Side-chain changes in a minibinder against a Streptomyces carrier domain

Our target is a carrier domain-containing protein from Streptomyces.

Here is its sequence: MRPARTQEDAITTEHREGTAESTGAWLPSLIGELLGLDGRRLPADRPLGELGIDSLTAAQLSVEVEERTDVTIPLERFLGEETLQDLVRELEREAGEAGARGAGA

And here is the starting minibinder, 70 residues long: PSVEEVKREIRELMDAGISANATLIIRRGEQLYRLAEELARAGDPAVPEAEIEYDLEEAVAVMKIARKKQ

Backbone model:
Amino acid sequence: MRPARTQEDAITTEHREGTAESTGAWLPSLIGELLGLDGRRLPADRPLGELGIDSLTAAQLSVEVEERTDVTIPLERFLGEETLQDLVRELEREAGEAGARGAGA
Amino acid sequence: PSVEEVKREIRELMDAGISANATLIIRRGEQLYRLAEELARAGDPAVPEAEIEYDLEEAVAVMKIARKKQ
Repeated sequence: MRPARTQEDAITTEHREGTAESTGAWLPSLIGELLGLDGRRLPADRPLGELGIDSLTAAQLSVEVEERTDVTIPLERFLGEETLQDLVRELEREAGEAGARGAGA
Repeated sequence: PSVEEVKREIRELMDAGISANATLIIRRGEQLYRLAEELARAGDPAVPEAEIEYDLEEAVAVMKIARKKQ
């Protein structure tokens, strides 16, 4: 009965876009949004190809990730054996490196 | 053609080879974008606005990907 997405009172589900600063939060949220699922419930240790992502969604994910991080993840990686956890770790590494690079740019 | 038919065609082209089919994917992406815009303008309550937004974003993404592969 209680709506899972608007639950806990819309006030606490606040603006995920504005508060999803860490890759571990925004990437699952983005994938969940595109699949119509709750990103917090996505299995982090299952291959991405098992989540139901098709080639169109993978293309959208690839573009959106590049826009947010300036890292190009070929769309095929969203259809493969890597897990959500693997991608989050890689993008977190890139974000830390990009922060240092941004200081030098 | 319907949004679903165009999306199916784009999937088939991408699965067959994005580089080899880049021009067709771009044209179908443009078609998808226009169909989604028409649905948005029509304001049909049977078509959720979130679905239209996703279709617009998918169209832009596939065209960007296909252009990179040209």

Every structure and every shift in binding described here comes from computer prediction, and none has been measured at the bench.

We begin with E57R and A61L, both in the binder's third helix. This variant is predicted to lose a great deal of affinity relative to the start. Originally, E57 hydrogen bonds to the target's Q60, and A61 rests against the target's Q60 and V63. The mutant cannot be placed reliably, so we have no new contacts to read. Either the reversed charge or the extra bulk could be responsible.

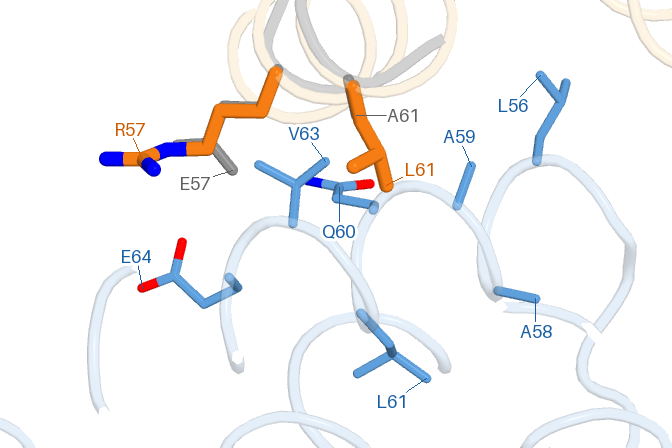
E57R and A61L laid onto the earlier pose, with old side chains in gray, new ones in orange, and target residues, including Q60, V63 and E64, in blue. In every panel, a dashed line is a polar contact in that particular model; the text follows the consensus of the predictions, so the two can differ.

Next come E58A and I65Q, in the same helix. The predicted binding outlook is strongly negative. E58 lies against the target's L56 and Q60, and I65 covers the target's A59 and V63, but with both replaced no convincing complex forms. A polar glutamine may suit that greasy patch poorly, though this pair cannot prove it.

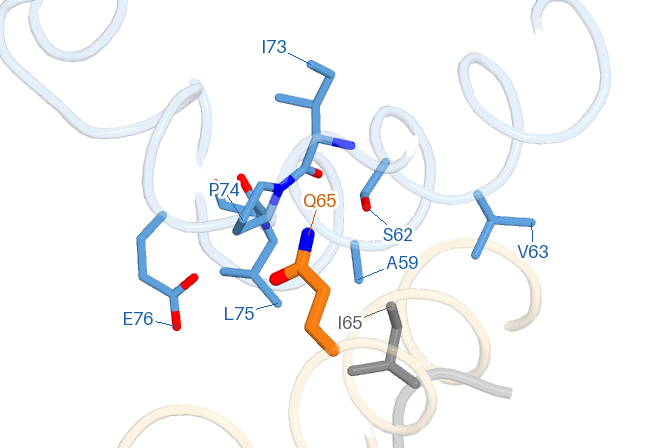
I65Q laid onto the earlier pose, near target A59, V63 and L75.

Now take M14F in the first helix with Y54F in the third. The computed call is a large loss of binding. M14 touches the target's S55, while Y54 leans on the target's E33 and L34 and hydrogen bonds to the backbone of that glutamate. The mutant's position is uncertain. Phenylalanine is stiffer than methionine and lacks tyrosine's hydroxyl, and either difference might matter.

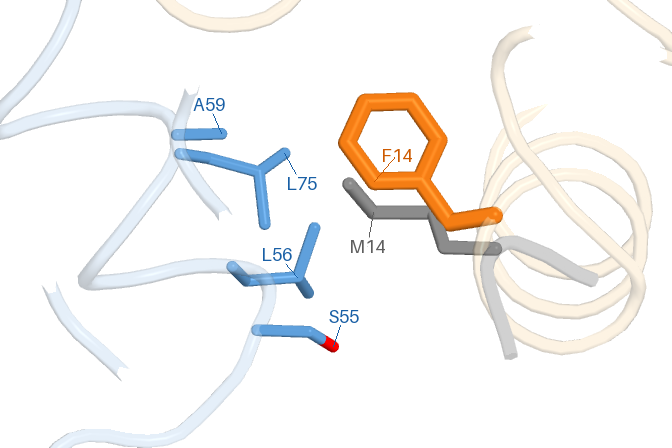
M14F beside target S55, L56, A59 and L75.

The mutant with M14H and E58H is expected to bind far less avidly than the running best, which is still the start. Two polar rings replace flexible chains that lay along the target's S55, L56 and Q60. No dependable arrangement emerges, so we cannot tell which is at fault.

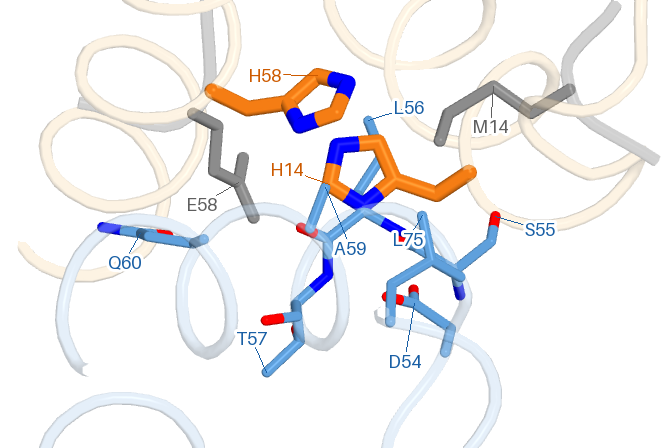
M14H and E58H laid onto the earlier pose, near target S55, L56 and Q60.

For K68R, near the end of the third helix, predicted binding is much higher. Lysine makes a salt bridge with the target's E66, and arginine keeps it. The new contact is next door, where the binder's K69 now pairs with the target's E76. Arginine's longer reach may let the helix end settle where both bridges can form. We carry K68R forward.

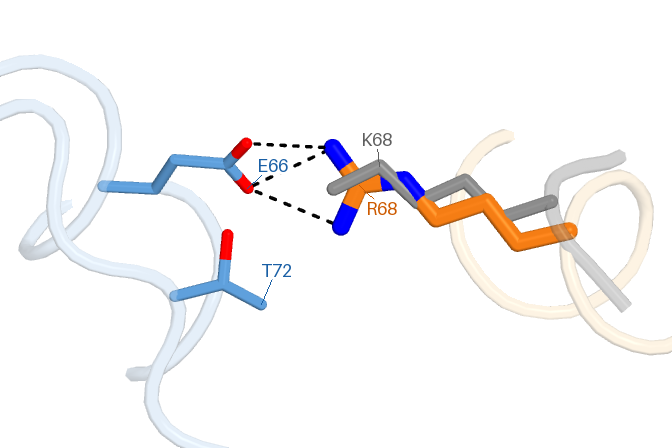
K68R with target E66 and T72.

On that background we try K69R. This variant is predicted to gain affinity, and it becomes the running best. The salt bridge to the target's E76 is there before and after, so the contacts alone do not explain the gain. Perhaps the broad guanidinium group meets the carboxylate with better geometry.

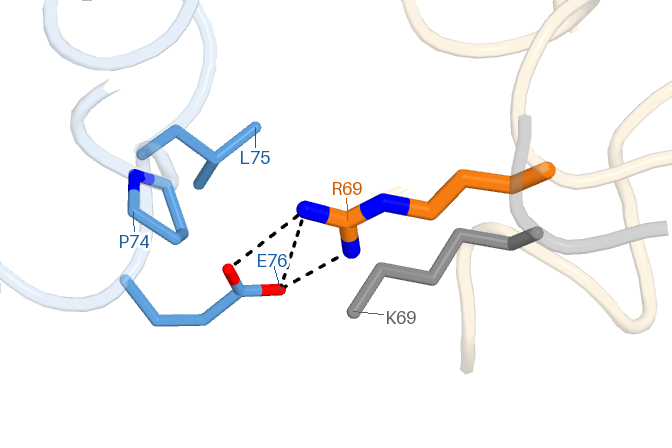
K69R with target P74, L75 and E76.

Further back along the helix is V60R, and its binding outlook is likely neutral in the prediction. Valine has no lasting contact with the target, whereas arginine reaches the target's E67 for a salt bridge. Meanwhile, the binder's E57 loses its hydrogen bond to the target's Q60. The two effects may cancel, and we keep the valine.

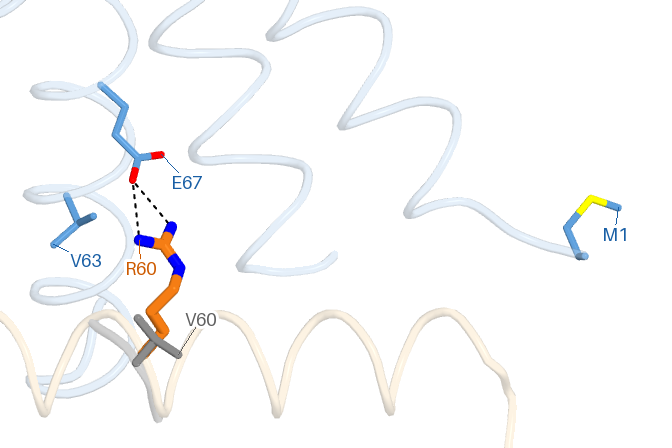
V60R with target M1, V63 and E67.

What about A61L by itself? The computed call is a large loss of binding. Alanine's methyl sits against the target's Q60 and V63, and with leucine the binder finds no settled position. This time we can blame a single change. The likely reason is that the two helices come too close here to accept a bigger side chain comfortably.

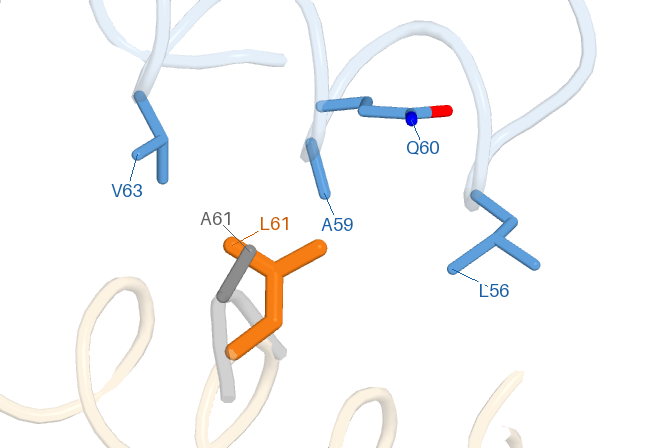
A61L with target L56, A59, Q60 and V63.

The mutant combining E57M with A61L is expected to bind much more weakly than the running best. E57 hydrogen bonds to the target's Q60, but also sits near the like charge of the target's E64. Methionine would remove both the bond and the repulsion. Again there is no trustworthy complex, so any relief fails to rescue the leucine.

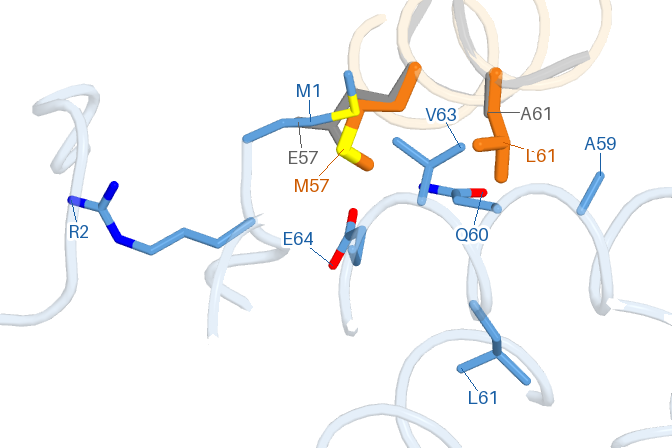
E57M and A61L laid onto the earlier pose, near target Q60, V63 and E64.

For R11Y with E57H, modelled binding is far lower. R11, in the first helix, forms a salt bridge with the target's D54 and lies against the target's L56. Tyrosine cannot supply that charge, and histidine may not reproduce E57's bond to the target's Q60. With the mutant's placement unresolved, both remain suspects.

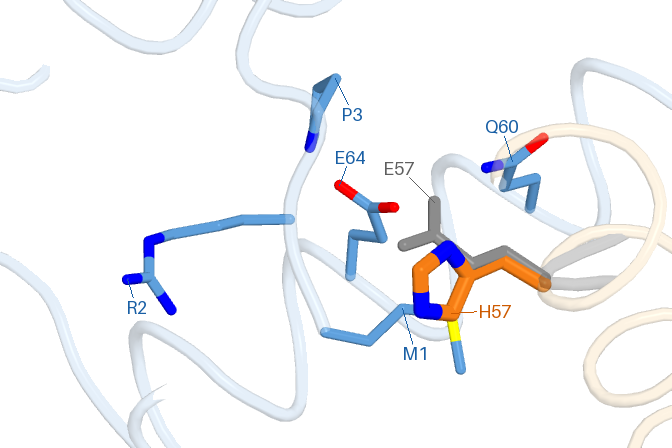
E57H laid onto the earlier pose, near target Q60 and E64.

The variant with M14Q and R69F is predicted to lose affinity heavily. In the running best, M14 touches the target's S55 and L56, and R69 pairs with the target's E76. The mutant has no credible docking. It makes one contact more polar and strips the charge from the other, and we cannot separate the costs.

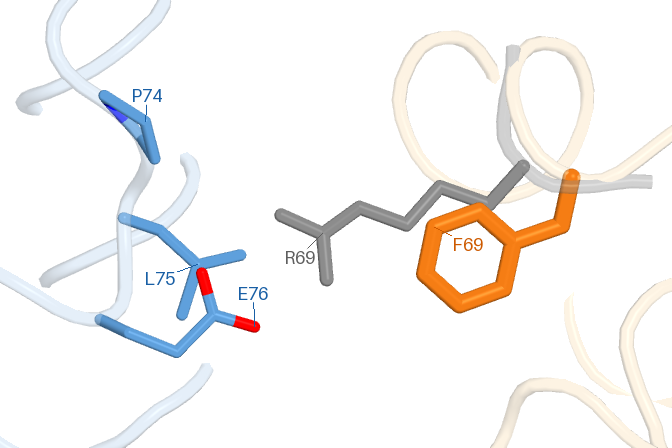
R69F laid onto the earlier pose, near target P74, L75 and E76.

Next are the neighbours A61F and V62I, for which the computed binding outlook is sharply negative. A61 faces the target's Q60 and V63, and V62 touches the target's L56. Where their replacements sit is unclear. Crowding by phenylalanine would fit what we saw with leucine, although isoleucine may contribute.

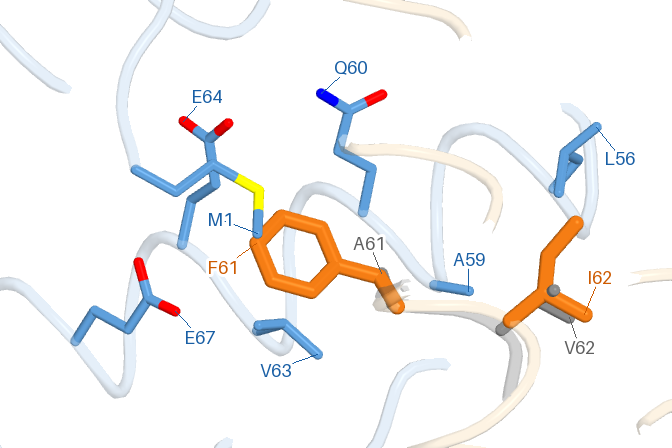
A61F and V62I laid onto the earlier pose, near target L56, Q60 and V63.

Now M14I with E58L, where the predicted call is a loss of binding, though a less severe one. I14 keeps the contact with the target's S55 but trades the target's L56 for L75. L58 stays on the target's L56 and lets go of its Q60. Elsewhere in the binder, I10 picks up that same target leucine while V62 loses it. The packing is reshuffled, apparently into a poorer fit.

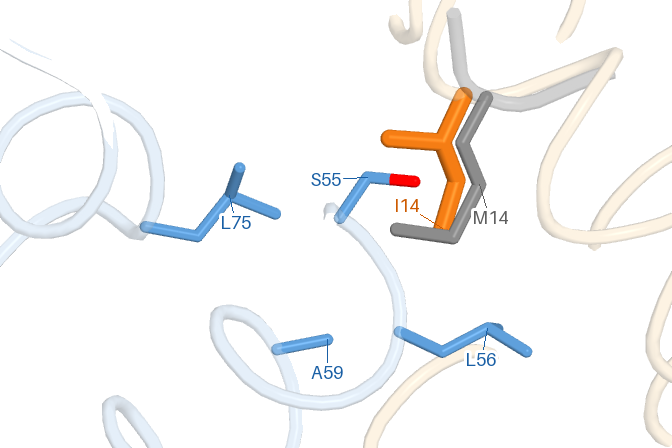
M14I with target S55, L56, A59 and L75.

The R11S mutant is expected to bind far less tightly than the running best. Arginine engages the target's D54 and L56, while the short, neutral serine holds on to nothing, and the binder adopts a different pose. This single change suggests that R11 helps anchor the whole arrangement.

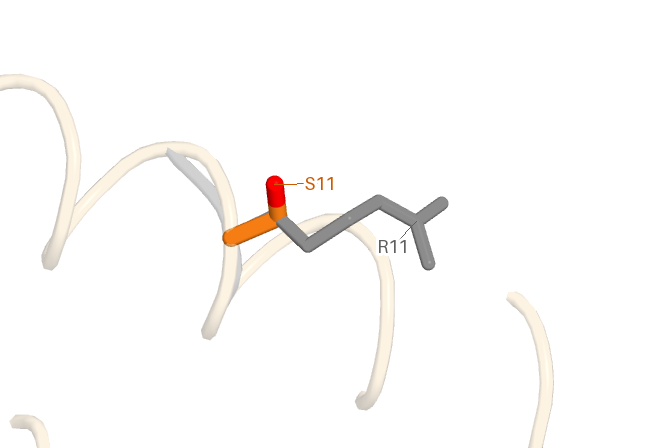
R11S, with the earlier binder laid onto the mutant's pose and no target residues drawn.

For Y54H with E58A, predicted binding is higher, and we carry both forward. In the design they are made from, Y54 touches only the target's L34. Histidine keeps that contact, lies against the target's E33 and hydrogen bonds to it, and adds a backbone hydrogen bond with the target's Q60. A58 gives up the target's Q60 but still meets its L56.

The new hydrogen bonds are a tempting explanation, but removing a glutamate near an acidic target could also help, so the credit belongs to the pair. Recall that E58A fared badly alongside I65Q. That now points toward the glutamine, although the backgrounds differ.

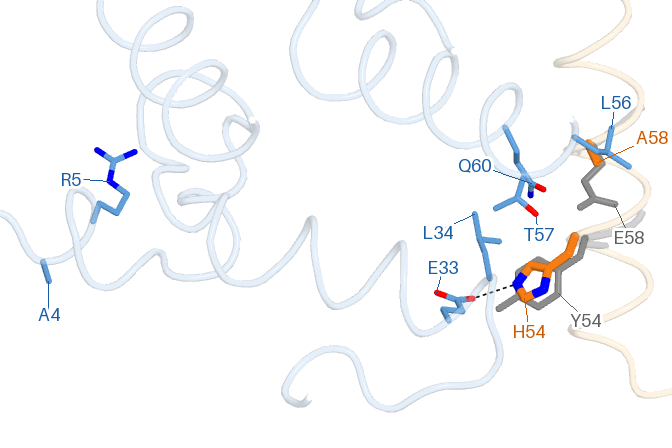
Y54H and E58A with target E33, L34, L56 and Q60.

The variant with A61I and R68M is predicted to lose much of the running best's affinity. Alanine here touches only the target's V63, while isoleucine also meets its A59 and Q60. But methionine drops the bridge to the target's E66, and the binder's H54 comes away from the target's E33 and L34. Extra bulk may be levering the helix off, though the missing charge could matter as much.

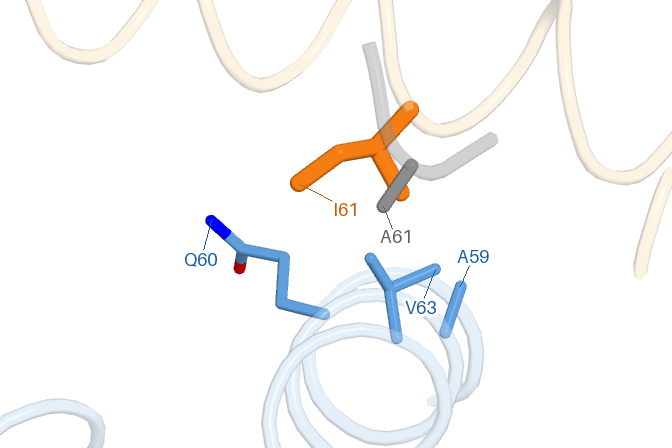
A61I with target A59, Q60 and V63.

The best design overall therefore carries Y54H, E58A, K68R and K69R. It is predicted to bind far better than the start, and its interface is modelled with confidence.

Here is its sequence: PSVEEVKREIRELMDAGISANATLIIRRGEQLYRLAEELARAGDPAVPEAEIEHDLEAAVAVMKIARRRQ

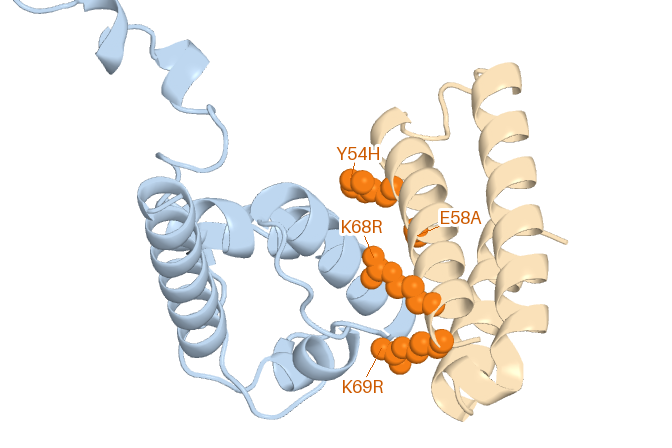
The whole final complex, with the target in pale blue, the binder in pale orange, and side chains that differ from the start as orange spheres.

So what does this target want? The predictions favor a snug, mostly nonpolar centre. The binder's K7, R11 and A58 gather around the target's L56, and its A61, K64 and I65 cover the target's V63. The binder's I65 and I18 also reach the target's L75, while its M14 and D15 meet the target's S55. Keep alanine at binder position 61, since every mutant with something larger fares much worse. Methionine at 14 and isoleucine at 65 are the safer choices, though their replacements appear only in pairs.

Around that centre, the predictions favor arginines at binder positions 11, 68 and 69, facing the target's D54, E66 and E76. They also favor histidine at 54, against the target's E33 and L34, together with alanine at 58, and the best design retains E57 for a hydrogen bond to the target's Q60. Avoid crowding position 61 or stripping those positive charges, and do not count on an added salt bridge to help when another contact is lost along the way.